The starting design is a 63-residue minibinder, two helices joined by a loop, and modelling finds no reliable way for it to sit on its target, an integrase from Pseudomonadota (possibly a single domain of it). All structures and binding effects described here are computed, not measured.

Target: MRFKRYGRYEFTDTPRKRAAFARKQRLEREAFPLFADQIAAEQIGADEEMKGRREQWDRQTAADRSRRATQWRKARGRLRGYRAPVRSALHAYWQQCRWPADPEYLLTMLHMYDTGRLSLPDTSPTN

Starting binder: MSLLEKQLELIEEYLEQAERYSERAREAAIKGGPPFELKDNSRKTIQYIHNAKLLIINIKANQ

Predicted starting complex, target first:
Amino acid sequence: MRFKRYGRYEFTDTPRKRAAFARKQRLEREAFPLFADQIAAEQIGADEEMKGRREQWDRQTAADRSRRATQWRKARGRLRGYRAPVRSALHAYWQQCRWPADPEYLLTMLHMYDTGRLSLPDTSPTN
Amino acid sequence: MSLLEKQLELIEEYLEQAERYSERAREAAIKGGPPFELKDNSRKTIQYIHNAKLLIINIKANQ
């Protein structure tokens, strides 16, 4: 795991946690009988909001995975288009930078090279 | 314009973008909104910082 989860957005849902949460909600209603209906309505709204956040997280996670797969295919395709000496130099440079395994960084490096914003080191690789 | 001048302009541009996305990430954390918003803005911040560092490494290699 490369990142701490900020805000603890781990959506673990076990029968024990569901039961504990239901008991808490029941006690909240019982503590104020005159307002029980209003409290129940607020609890339903909060439950639906949490369900919506979970579903959004799942959708965005799947979209991110699909995007990365597409970007890897694009990066590999662009790398095949360079002459072998250039490809080797770019590969060596990428290893020197110790970039994460995220294809967006590789595509950015290739774009910088293609647009004249990146000079390969003065020591030319020989193959 | 020289390669160094181009690289310095890009570094400034990338760091400016990193600041903007860092501010958006901070706002998302305070607001408590959709959890992916914080994740996405933080990822963009890191990406722009890494892009700037790539150019700094290249400048050092050419000295």

Each candidate adds mutations to the incumbent, the best binder so far, and is compared with it.

I30S+N51F is a far better predicted binder than the start and becomes the incumbent. A defined pose appears, with F51, in the binder's second helix, lying against target Y105 and T108. S30, in the first helix, makes no lasting target contact. The aromatic ring plausibly supplies a nonpolar anchor, although neither mutation is tested alone.

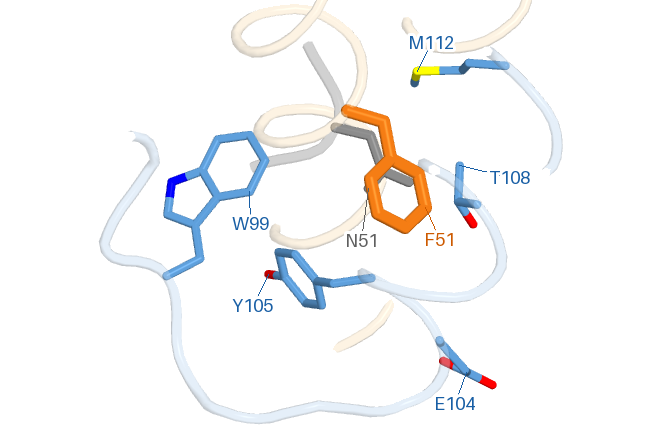
N51F near target W99, Y105 and T108, with the old side chain gray, the new one orange and target residues blue. The close-ups each come from a single predicted structure, whose polar contacts are dashed; a bond that most other predictions lack is treated as absent in the text.

For G32A+F51R, the predicted effect is strongly negative, and the pose dissolves. Binder G32, in the loop, has no stable target contact to lose, whereas F51R trades the ring on target Y105 and T108 for a flexible, charged chain. That trade is the likelier cause, though alanine could also restrict the loop.

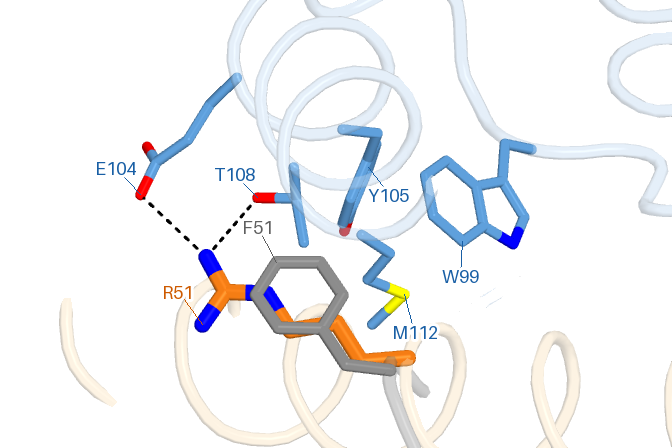
F51R beside target W99, Y105 and T108.

With G33Q+N58L, predicted binding is greatly reduced and no clear pose remains. The binder's loop residue G33 does not engage the target, but N58, late in the second helix, hydrogen-bonds to target Y93 and the S119 backbone and rests against L118. Leucine is similar in size but cannot make side-chain hydrogen bonds, which may explain the loss.

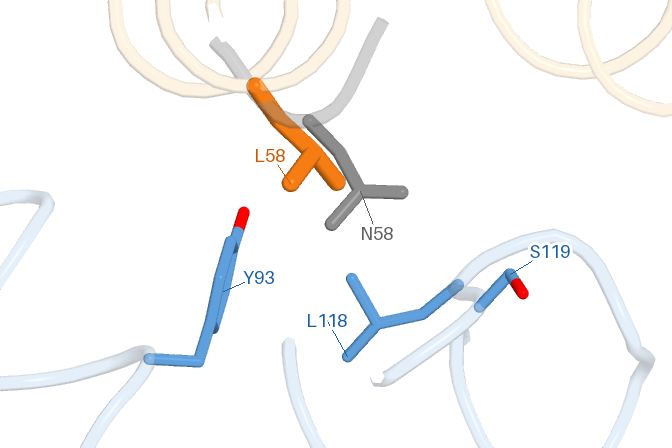
N58L with target Y93, L118 and S119.

F36Y+Q47N leaves predicted binding essentially unchanged, and the incumbent stays. Early in the binder's second helix, Y36 keeps the phenylalanine's packing on target W57 and Q60 but not D64. Midway along, the shorter N47 still hydrogen-bonds to target E104 and exchanges a bond to D102 for one to Y105. Both conservative replacements seem tolerated.

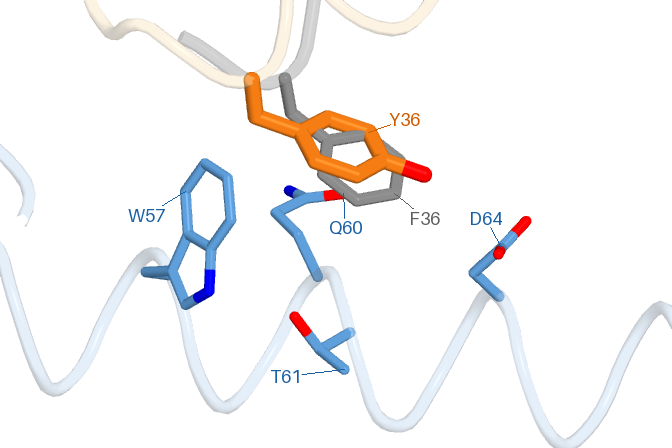
F36Y beside target W57, Q60 and D64.

F36D+N58K is a much poorer predicted binder, with no dependable pose. Aspartate removes the binder's ring from target W57 and would put negative charge near D64. Lysine replaces the compact amide that bonds to target Y93 and S119. Either could be responsible.

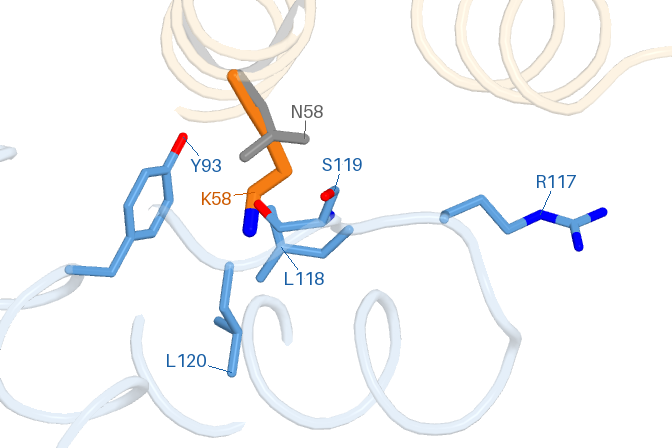
N58K laid onto the earlier design's pose, near target Y93, L118 and S119.

Predicted binding is about the same with K6V+R43E, which is not kept. In the binder's first helix, V6 still touches target R117, without lysine's like charge. In the second, E43 gives up both the arginine's salt bridge to target E104 and its unfavorable proximity to R67. These gains and losses may cancel.

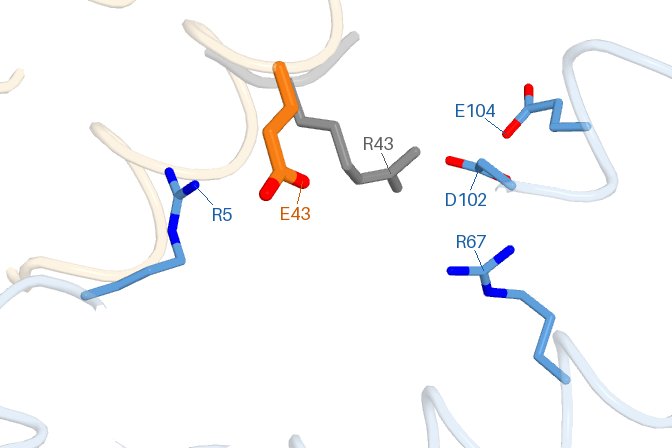
R43E with target R67, D102 and E104.

Y14I+F36Y has a large negative predicted effect and no longer docks reliably. Because F36Y was tolerated earlier, suspicion falls on the binder's first helix, where Y14 lies against target M112. A shorter, branched isoleucine may not reproduce that contact.

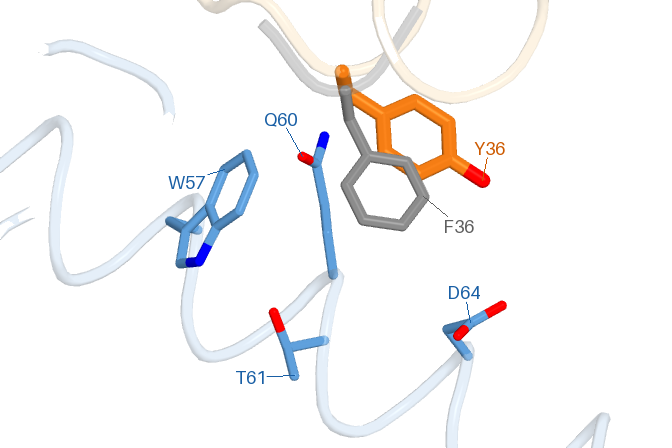
F36Y laid onto the earlier design's pose, near target W57, Q60 and D64.

Q7R+Y14F is also a far poorer predicted binder without a settled pose. Binder Q7, in the first helix, hydrogen-bonds to the backbone of target R117, so arginine there would bring two positive charges together. Y14F keeps the ring that meets target M112 but removes its hydroxyl. The two effects cannot be separated.

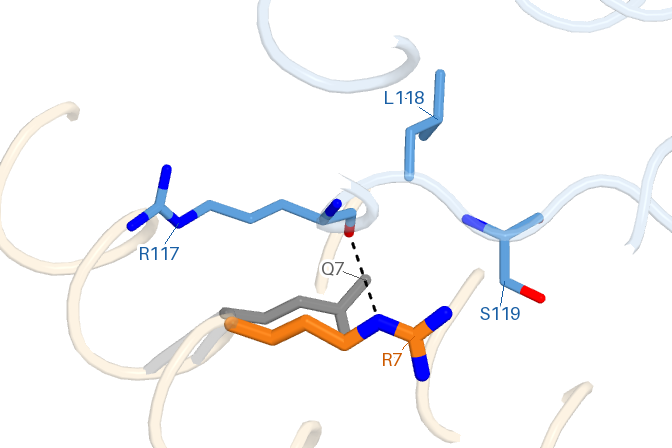
Q7R beside target R117, L118 and S119.

With L38Y+F51W, predicted binding is reduced, though a pose survives. Binder position 38, in the second helix, has no persistent target contact before or after. W51 adds target E104 and M112 to the phenylalanine's partners, while binder N58 loses its backbone hydrogen bond to target Y93. The larger ring may shift the helix enough to offset its extra packing.

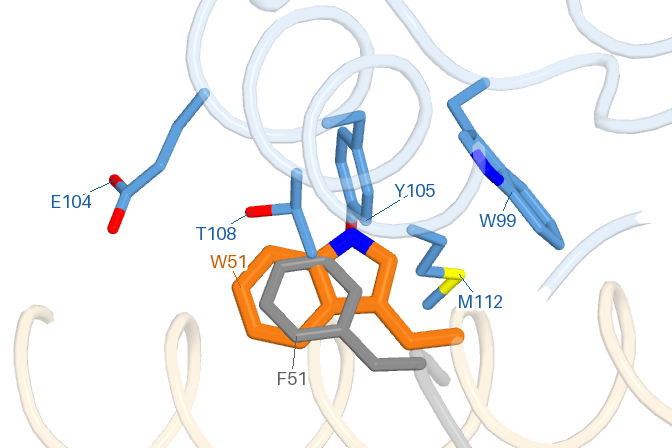
F51W among target E104, Y105, T108 and M112.

The predicted effect of L10Q+N58M is sharply negative, leaving the binder's placement uncertain. L10, in the first helix, packs against target R117, and glutamine makes that contact more polar. Methionine lacks the amide with which binder N58 bonds to the target. Loss of the pose with leucine, lysine and methionine alike suggests that the amide matters, although each comes with a second mutation.

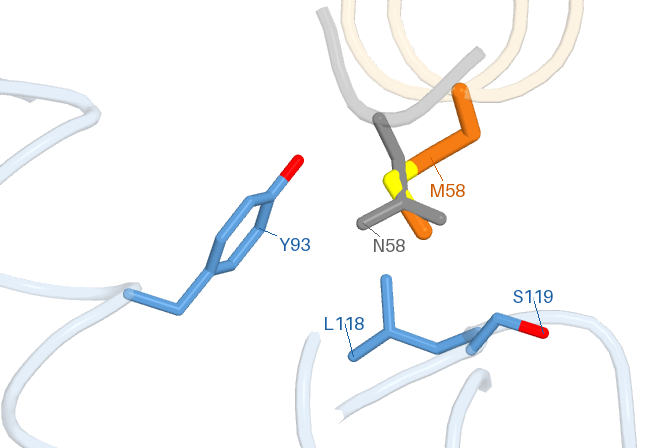
N58M with target Y93, L118 and S119.

F36Y+K39Y is a better predicted binder and takes over as incumbent. Binder Y36 keeps the packing on target W57, Q60 and D64 and adds a hydrogen bond to D64. One turn along, Y39 lies against target W57, which lysine only grazed. Since F36Y brought no gain alongside Q47N, the benefit may come from Y39 or from the two rings together.

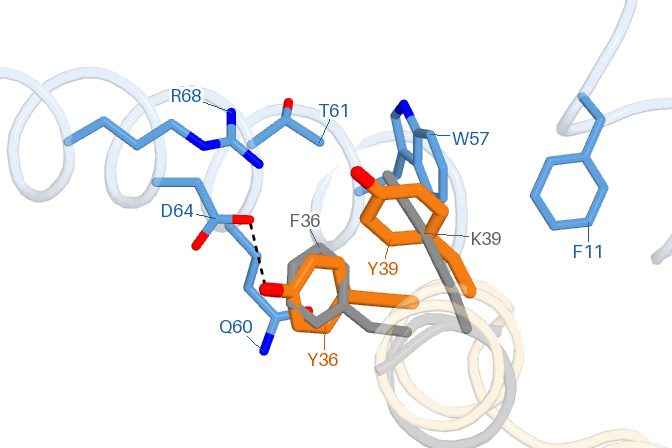
F36Y+K39Y beside target W57, Q60 and D64.

Predicted binding is improved by P34S+L54G, and both mutations are carried forward. In the binder's loop, proline's packing on target Q56 gives way to a faint serine contact with Q60. In the second helix, glycine gives up leucine's packing on target Y93, C97, W99, M109 and M112 but retains a backbone hydrogen bond to Y93. The binder's H50 gains a backbone bond to target W99, and its I57 settles against Q96 and C97. Glycine usually destabilizes helices, but here it may let the helix approach more closely; the loop mutation could also contribute.

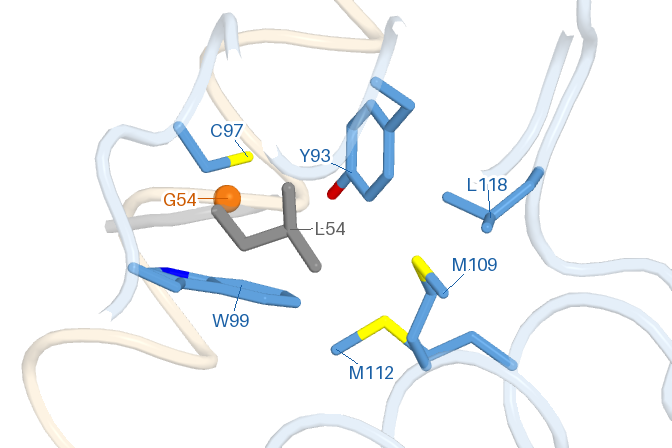
L54G with target Y93, C97, W99 and M112.

Y14T+G54Y greatly reduces predicted binding, and the pose is lost. Threonine removes the binder's ring from target M112, while tyrosine adds bulk where the binder backbone meets target Y93. Crowding is plausible, but every replacement of Y14 so far has also accompanied a lost pose.

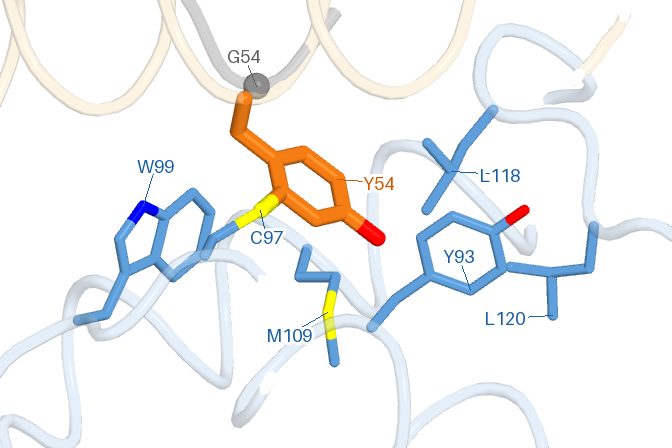
G54Y among target Y93, C97, W99 and L118.

For S34T+I57A, the predicted effect is neutral, so the incumbent stands. The binder's loop reaches target Q56 through T34, while A57, late in the second helix, loses target C97 and only brushes Q96. The isoleucine's packing appears dispensable, or is offset by new contacts such as binder F51 on target M112.

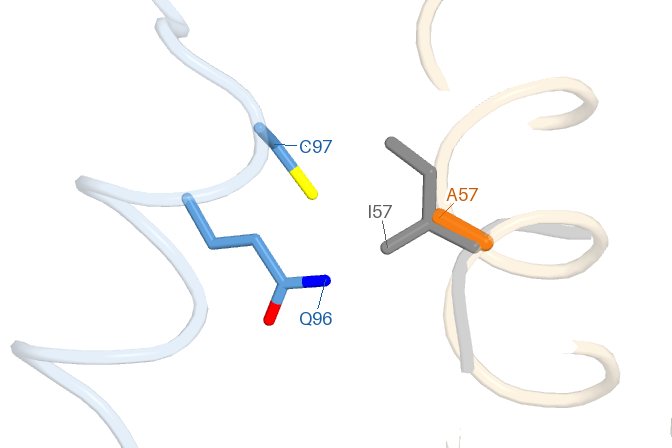
I57A beside target Q96 and C97.

Y36L+Y39F leaves predicted binding effectively unchanged and is set aside. In the incumbent, binder Y36 now packs on target W57, Q60 and T61, and Y39 has no stable target contact. Leucine preserves the W57 and Q60 contacts, and F39 reaches target F3. Nonpolar bulk at position 36 thus seems sufficient, without a ring or hydroxyl.

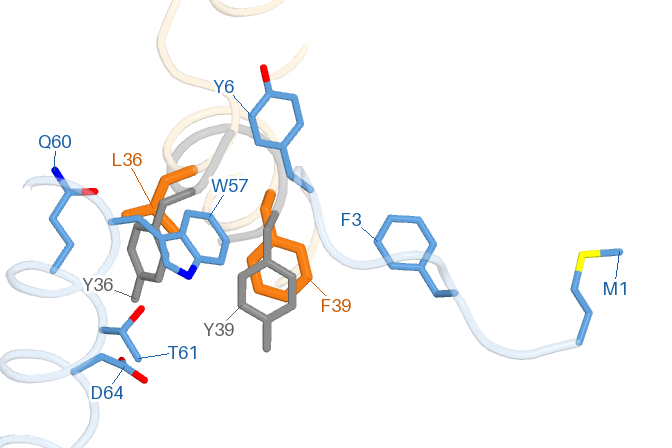
Y36L+Y39F with target F3, W57 and Q60.

L10D+R43K is neither a better nor a poorer predicted binder and is not adopted. Binder D10 stays against target R117 and adds a salt bridge, a natural pairing with arginine. Binder K43 loses the bridge to target E104 and moves clear of R67, but remains near the positive R68. One salt bridge may simply compensate for the other.

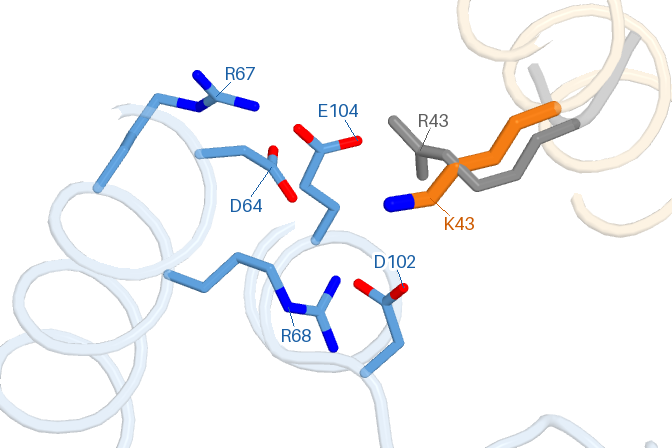
R43K near target R67, R68 and E104.

With Y36K+G54M, the predicted effect is negative. Binder K36 forms a salt bridge to target D64 but leaves W57. Binder M54 packs on target W99, Y105, M109 and M112, yet two contacts that arrived with glycine disappear: the binder's H50 backbone bond to W99 and its I57 contact with Q96. Lost W57 packing, a displaced helix or both may outweigh the additions.

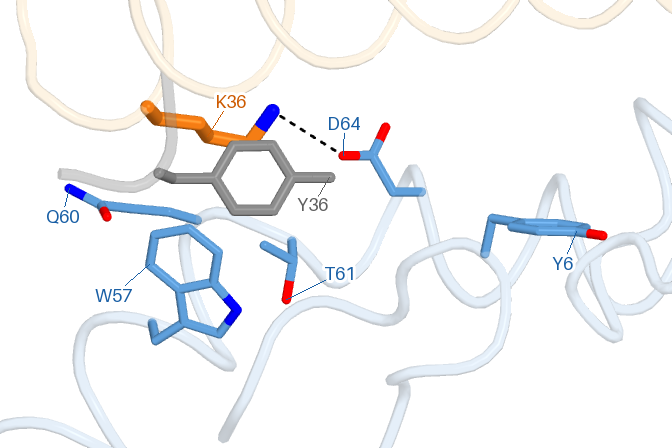
Y36K beside target W57, Q60 and D64.

The best design overall is I30S+P34S+F36Y+K39Y+N51F+L54G, a far better predicted binder than the start, with a confidently modelled interface.

Final binder: MSLLEKQLELIEEYLEQAERYSERAREAASKGGSPYELYDNSRKTIQYIHFAKGLIINIKANQ

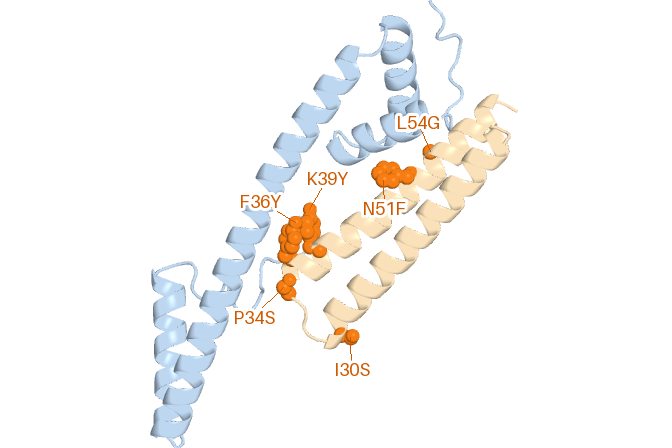
The final complex, with the target pale blue, the binder pale orange and side chains that differ from the start as orange spheres.

Against this target, the predictions favor an interface carried mainly by the binder's second helix. It has phenylalanine at 51 on target W99, Y105 and T108, glycine at 54 beside Y93, asparagine at 58 bonding to the S119 backbone, and a bulky, uncharged residue at 36 against W57. Binder Q47 and H50 add hydrogen bonds to target E104 and Y105. On the first helix, the predictions favor keeping Y14 against target M112 and Q7 at the R117 backbone, while positions 6, 10, 43 and 57 of the binder allow some variation. They disfavor charge at 36, arginine or tryptophan at 51, renewed bulk at 54 and replacement of Y14 or N58. Because mutations come in pairs throughout, each single-position preference remains an inference.